Target, an Immunity 22 family protein from Pasteurella: MNNNVVCVWIGYFSSEEELYDNYLSFNYESEEVSRLCKDTGLDYYDEDFIESWWCETLEINNLLNNKDYLFDSKYFFDELIAKLKELDLSQYNSISFLFGTQDQNENLFAYQGMTMKNAPIQFVFKKKYVK

Starting minibinder, 87 residues: SDELVELARQFIEEMEKPLDEENFWEAQEKKRERIKAIIDEFAEKVEENPDSSNPELREKFEKLRNAPGDFFGSLFLRNLKRILEKQ

Predicted structure:
Amino acid sequence: MNNNVVCVWIGYFSSEEELYDNYLSFNYESEEVSRLCKDTGLDYYDEDFIESWWCETLEINNLLNNKDYLFDSKYFFDELIAKLKELDLSQYNSISFLFGTQDQNENLFAYQGMTMKNAPIQFVFKKKYVK
Amino acid sequence: SDELVELARQFIEEMEKPLDEENFWEAQEKKRERIKAIIDEFAEKVEENPDSSNPELREKFEKLRNAPGDFFGSLFLRNLKRILEKQ
Repeated sequence: MNNNVVCVWIGYFSSEEELYDNYLSFNYESEEVSRLCKDTGLDYYDEDFIESWWCETLEINNLLNNKDYLFDSKYFFDELIAKLKELDLSQYNSISFLFGTQDQNENLFAYQGMTMKNAPIQFVFKKKYVK
Repeated sequence: SDELVELARQFIEEMEKPLDEENFWEAQEKKRERIKAIIDEFAEKVEENPDSSNPELREKFEKLRNAPGDFFGSLFLRNLKRILEKQ
């Protein structure tokens, strides 16, 4: 029985490249952690386990149209939508999901949702689930 | 090695293929089966020729076989495409 986790942030990025290449990706040549790590205090994650959607405007209906493409969505998506409805999404154009298991990333399992004051992201929620 | 690159291209093509409008749930399950078949064939080709010169592709596909919850996200696909551009 695997203990699974998903963490979700919304954010604003000027381009898909700024989000994917400059924010979410690690710089292995400089051995520098991603800017997401710096803004959240996470020590590491495997970027291959990030799902991220960059769009012109973040809207609930667009998320609902895409949920079937997101594996494991049945374990958390309704709760995520309820949380997003409490927020003003008009200033955001991206949503990012980081998946993991307790065995692979204890830091993600322990993460409490802290972000740096001036980060371009806002924490939405974390959900632990068993498949 | 040309076989491994072709399998990786097939994986990307299958991942980007739109789902059938008639029955999204059935179409999604069929897509998962085709993706799994590509991943399994990749592993078989690696076993048949362990001296293959594509270590980056092999690392990515080994991750797919061991991915938590059968998950691989948009950054995985983006990174795989970059590896293929070097071929």

The target site combines an acidic loop (Asp46, Glu47, Asp48), an exposed strand (Ile50 to Ser52) and aromatic residues including Tyr20, Phe49, Phe71 and Phe99. The binder meets it mainly through helices 3 and 4 and the loop between them. All structures and binding effects here are computed, not measured.

## Step 1: positions 63 and 71

With p.Lys63Asn and p.Phe71Tyr, the rank is essentially unchanged. Binder Asn63 gives up lysine's salt bridges to target Asp46 and Asp48, while binder Tyr71 keeps target Phe49 and Phe99 and hydrogen-bonds to the Gly100 backbone. Loss and gain may cancel. The starting design remains the current lead.

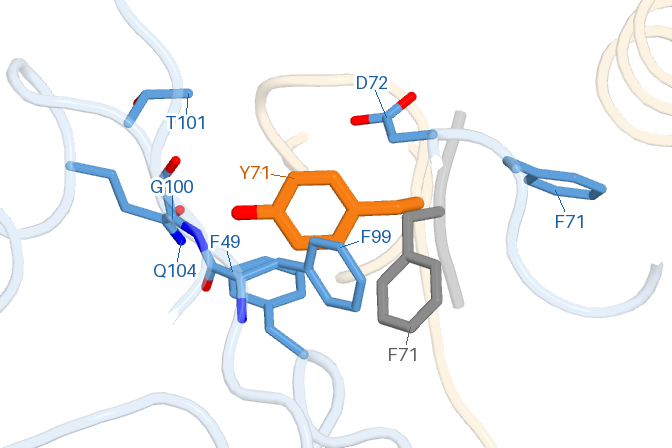
p.Phe71Tyr near target Phe49, Phe99 and Gly100, with the old side chain gray, the new one orange and target residues blue. In every panel, a dashed line is a polar contact in that particular model; some don't hold up in repeat predictions, and the text doesn't count them.

## Step 2: position 69

The substitution p.Gly69Ala ranks higher and becomes the current lead. This binder loop residue trades a backbone hydrogen bond to target Lys131 for packing against Phe99. The added methyl group plausibly suits that aromatic surface.

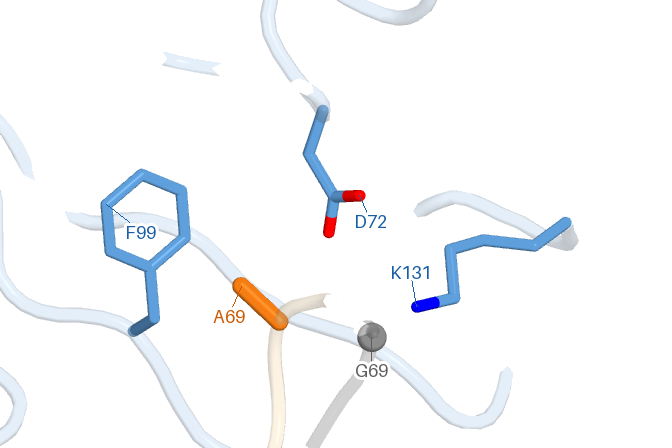
p.Gly69Ala beside target Phe99 and Lys131.

## Step 3: position 28

p.Gln28Met is expected to reduce affinity sharply. From binder helix 2, glutamine hydrogen-bonds to target Ser73 and the Lys67 and Leu70 backbones, and rests on Phe71. Methionine cannot replace those bonds and lies against target Tyr69 instead, suggesting that a polar tip matters here.

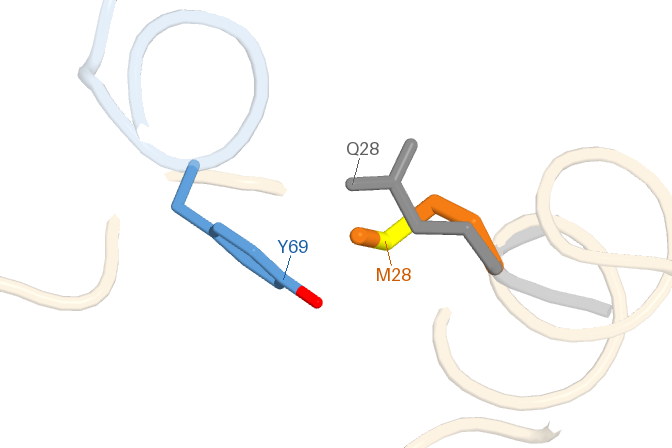
p.Gln28Met near target Tyr69, with the old binder overlaid on the new pose.

## Step 4: positions 19 and 24

Combining p.Leu19Phe and p.Phe24Ile leaves the rank about level, so the current lead stays. Binder Phe19 reaches target Tyr69 but loses a backbone hydrogen bond to Asp68. The smaller Ile24 keeps target Asp68 and releases Lys67, in what looks like an even exchange.

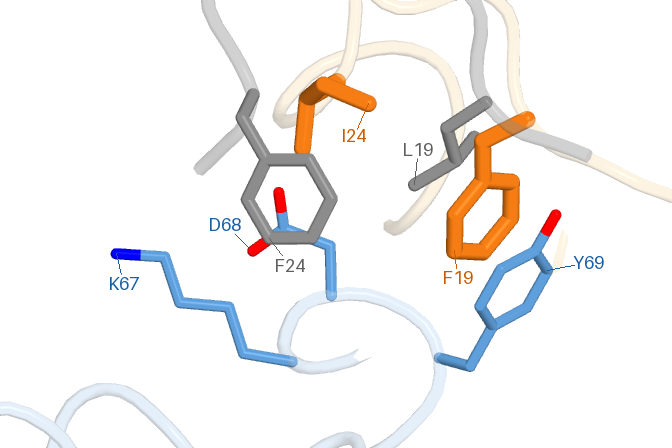
p.Leu19Phe and p.Phe24Ile near target Lys67, Asp68 and Tyr69.

## Step 5: positions 72 and 79

The pair p.Phe72Tyr and p.Asn79Phe ranks lower. Binder residue 72 moves from target Asp48, Phe49 and Phe99 to target Phe71. On helix 4, Phe79 loses asparagine's hydrogen bonds to target Glu47 and Asp48 and finds no lasting partner. Either change could be responsible.

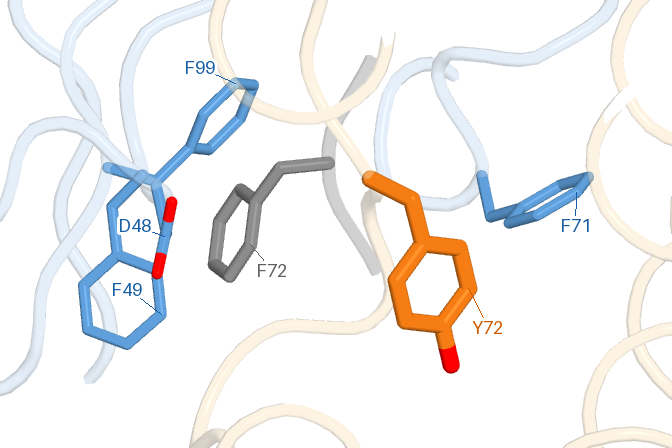
p.Phe72Tyr with target Asp48, Phe49, Phe71 and Phe99.

## Step 6: positions 19 and 69

Together, p.Leu19Gln and p.Ala69Gly are expected to reduce affinity. Binder Gln19 keeps leucine's contacts with target Asp68, while Gly69 leaves target Phe99 and regains its bond to Lys131. This agrees with step 2, although the glutamine may also contribute.

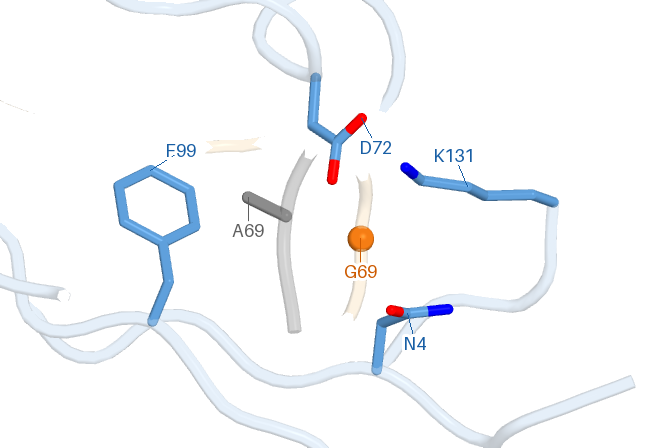
p.Ala69Gly beside target Phe99 and Lys131.

## Step 7: position 63

On its own, p.Lys63Arg ranks lower. Arginine keeps the salt bridges from binder helix 3 to target Asp46 and Asp48, but packing on Asp48 disappears, as does the bridge from binder Glu29 to target Lys74. Other contacts form, so the cause is unclear.

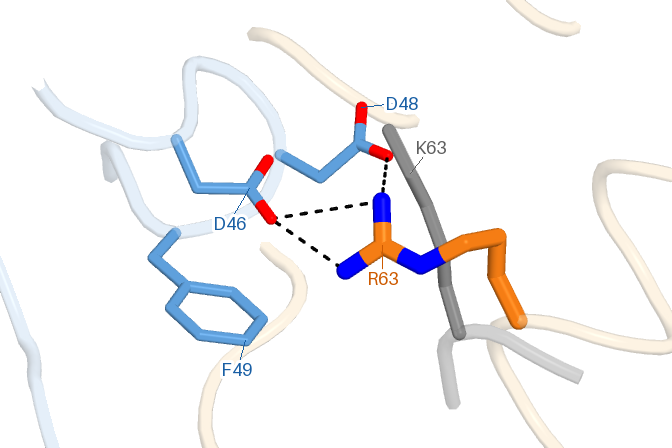
p.Lys63Arg facing target Asp46 and Asp48.

## Step 8: position 11

A lower rank follows p.Phe11Tyr. Neither side chain on binder helix 1 holds a target contact. Binder Met15, Trp25 and Gln28 lose contacts with target Tyr69 and Lys67, so any effect is probably indirect.

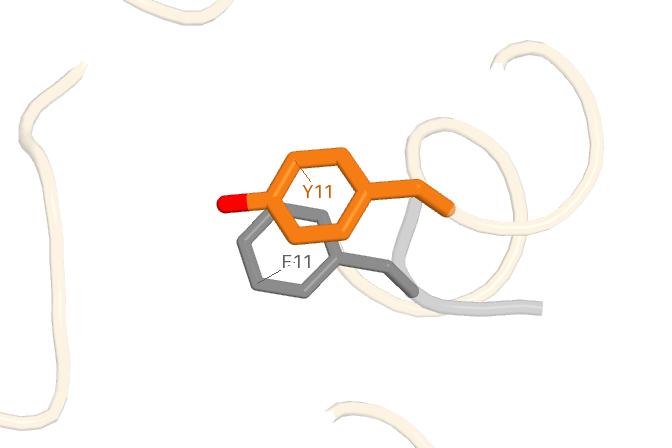
p.Phe11Tyr, with no target residue close enough to draw.

## Step 9: positions 60 and 79

p.Lys60Arg with p.Asn79Lys ranks about the same, and neither is kept. Binder Arg60 preserves the salt bridge to target Asp48, while Lys79 replaces hydrogen bonds to Glu47 and Asp48 with salt bridges. The extra charge suits this acidic loop but brings no evident net benefit.

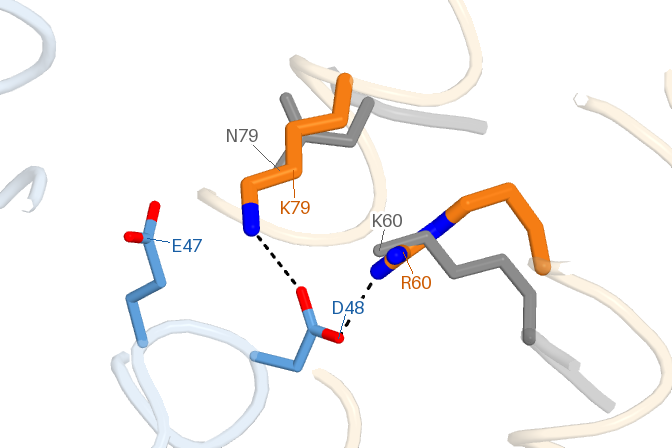
p.Asn79Lys and p.Lys60Arg near target Glu47 and Asp48.

## Step 10: positions 63 and 75

p.Lys63Arg with p.Leu75Tyr is expected to enhance affinity greatly, and both enter the current lead. Binder Arg63 retains lysine's contacts. On helix 4, Tyr75 still packs against target Tyr20 and Glu47, exchanges Leu24 for Ile50, and adds hydrogen bonds to Ser25, Glu47 and the Ile50 backbone. A ring with a hydroxyl fits this partly polar surface. Since arginine alone ranked lower, tyrosine is the likelier source of the gain, though the two may cooperate.

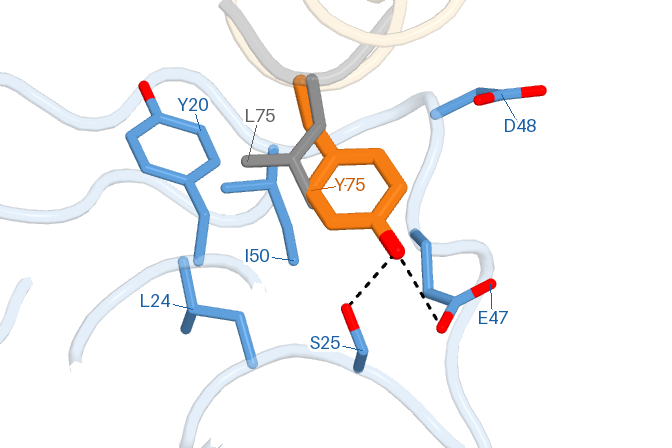
p.Leu75Tyr among target Tyr20, Ser25, Glu47 and Ile50.

## Step 11: position 74

The design carrying p.Ser74Tyr ranks far lower. Serine, at the start of binder helix 4, hydrogen-bonds to target Tyr20 and along the strand from Ile50 to Ser52. Tyrosine keeps only the backbone bond to Glu51, probably because its ring is too bulky for such a close approach.

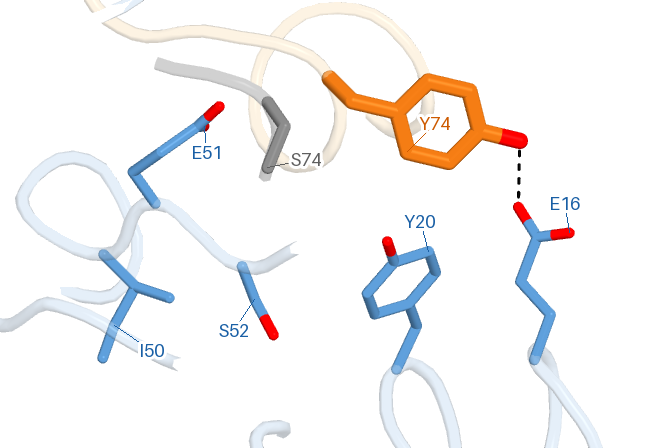
p.Ser74Tyr beside target Tyr20, Ile50, Glu51 and Ser52.

## Step 12: positions 6 and 75

A large reduction in affinity is expected from p.Glu6Lys with p.Tyr75Leu. Binder residue 6 has no stable target contact in either form. Leu75 still packs but loses the hydrogen bonds to target Ser25, Glu47 and Ile50. This supports tyrosine's role, without excluding an effect of Lys6.

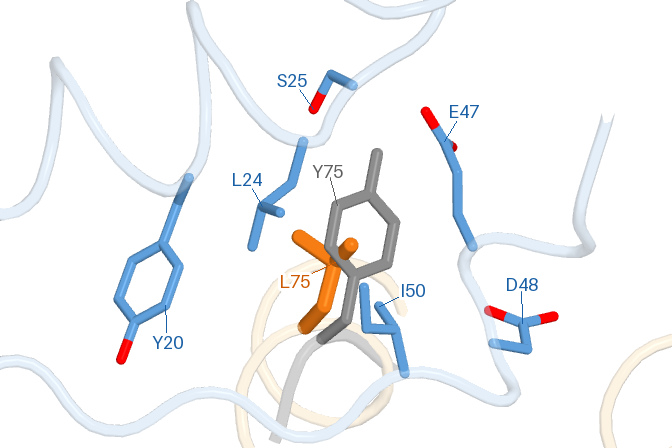
p.Tyr75Leu among target Tyr20, Ser25, Glu47 and Ile50.

## Step 13: positions 15 and 82

With p.Met15Leu and p.Arg82Lys, the design ranks lower. Binder residue 15 shifts from target Phe71 to Tyr69. On helix 4, the shorter Lys82 only grazes target Asp21, where arginine made a salt bridge. Both losses could matter.

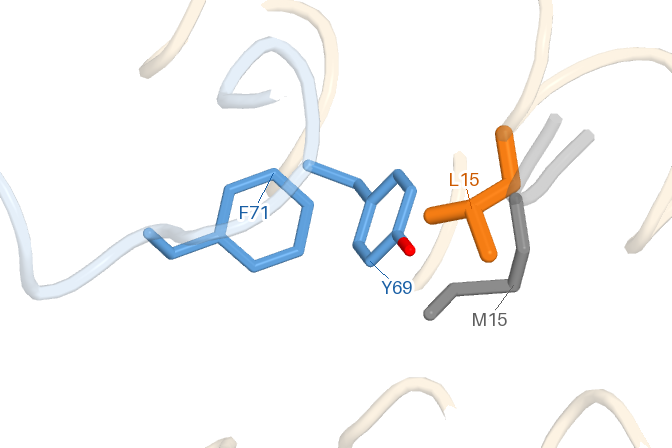
p.Met15Leu near target Tyr69 and Phe71.

## Step 14: positions 15 and 60

p.Met15Ile plus p.Lys60Arg also ranks lower. Binder Arg60 turns a marginal contact with target Asp48 into a salt bridge, but Ile15 leaves target Phe71 and just brushes Tyr69. Steps 13 and 14 together suggest that methionine's flexible reach is useful, though neither isolates it.

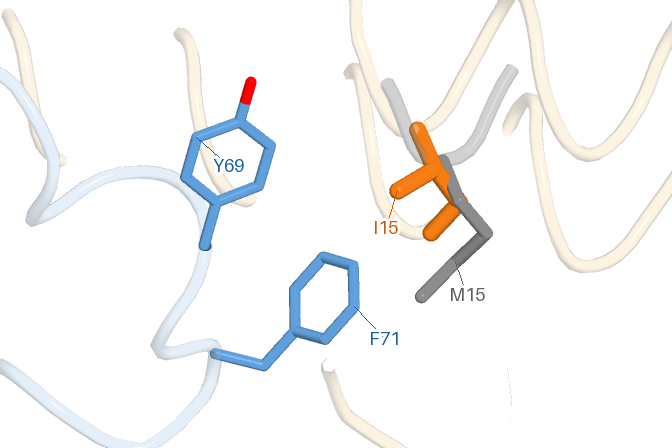
p.Met15Ile near target Tyr69 and Phe71.

## Step 15: positions 24 and 63

p.Phe24Arg and p.Arg63Tyr together rank far lower. Binder Arg24 adds a salt bridge to target Asp68, while neutral Tyr63 loses those to Asp46 and Asp48. The lost charge is a plausible cause, but step 1 tolerated asparagine here, so tyrosine's bulk or Arg24 may share the blame.

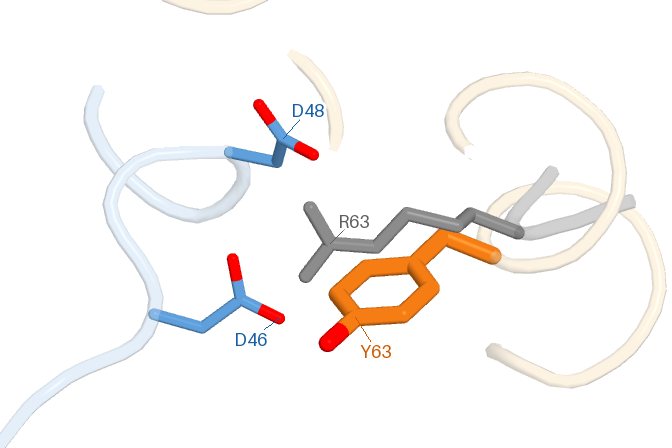
p.Arg63Tyr facing target Asp46 and Asp48.

## Step 16: positions 24 and 71

p.Phe24His with p.Phe71Leu is expected to enhance affinity, and both are kept. Binder His24 packs on target Lys74 instead of Asp68. Binder Leu71 retains target Phe49, Phe99 and Thr101 and exchanges Gly100 for Gln104, so this patch apparently accepts an aliphatic side chain. The two contributions cannot be separated.

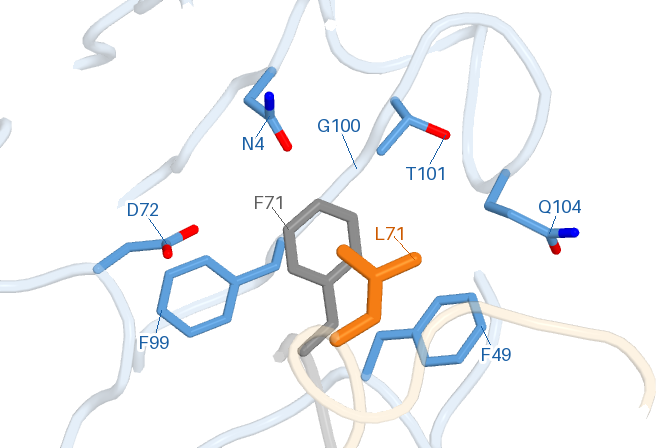
p.Phe71Leu among target Phe49, Phe99, Thr101 and Gln104.

## What the predictions favor

The best design, from step 16, carries p.Phe24His, p.Lys63Arg, p.Gly69Ala, p.Phe71Leu and p.Leu75Tyr. It ranks far higher than the start, with a confidently predicted interface.

Final sequence: SDELVELARQFIEEMEKPLDEENHWEAQEKKRERIKAIIDEFAEKVEENPDSSNPELREKFERLRNAPADLFGSYFLRNLKRILEKQ

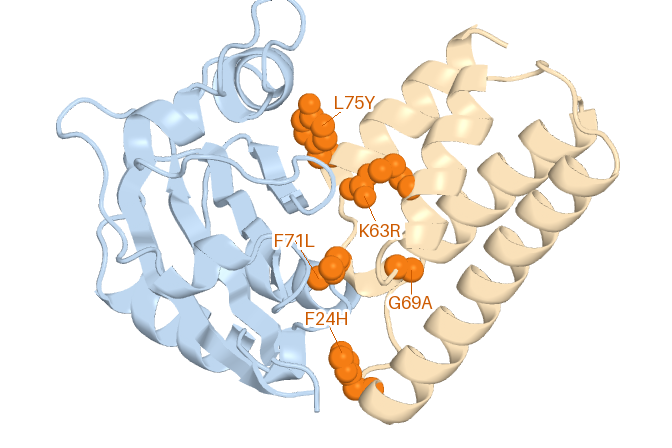
The final complex, with the target pale blue, the binder pale orange and side chains that differ from the start as orange spheres.

The predictions favor a small, polar serine at binder position 74, close against the target strand, followed by a tyrosine at 75 that both packs and hydrogen-bonds. In the preceding binder loop, they favor alanine over glycine at 69 and hydrophobic residues at 71 and 72, covering target Phe49 and its neighbors.

Around this core, the best design places arginines at binder 63, 78 and 82 against target Asp46, Asp48 and Asp21. Binder Gln28 supplies hydrogen bonding beside target Phe71, with Met15 packing on that ring. Binder His24 and Leu71 are supported only as a pair.

The clearest changes to avoid in the binder are a bulky ring at 74, methionine at 28 and tyrosine at 11. Paired substitutions also argue, less firmly, against leucine at 75, branched residues at 15, tyrosine at 63 or 72, phenylalanine at 79 and lysine at 82. An added salt bridge does not by itself ensure a higher rank.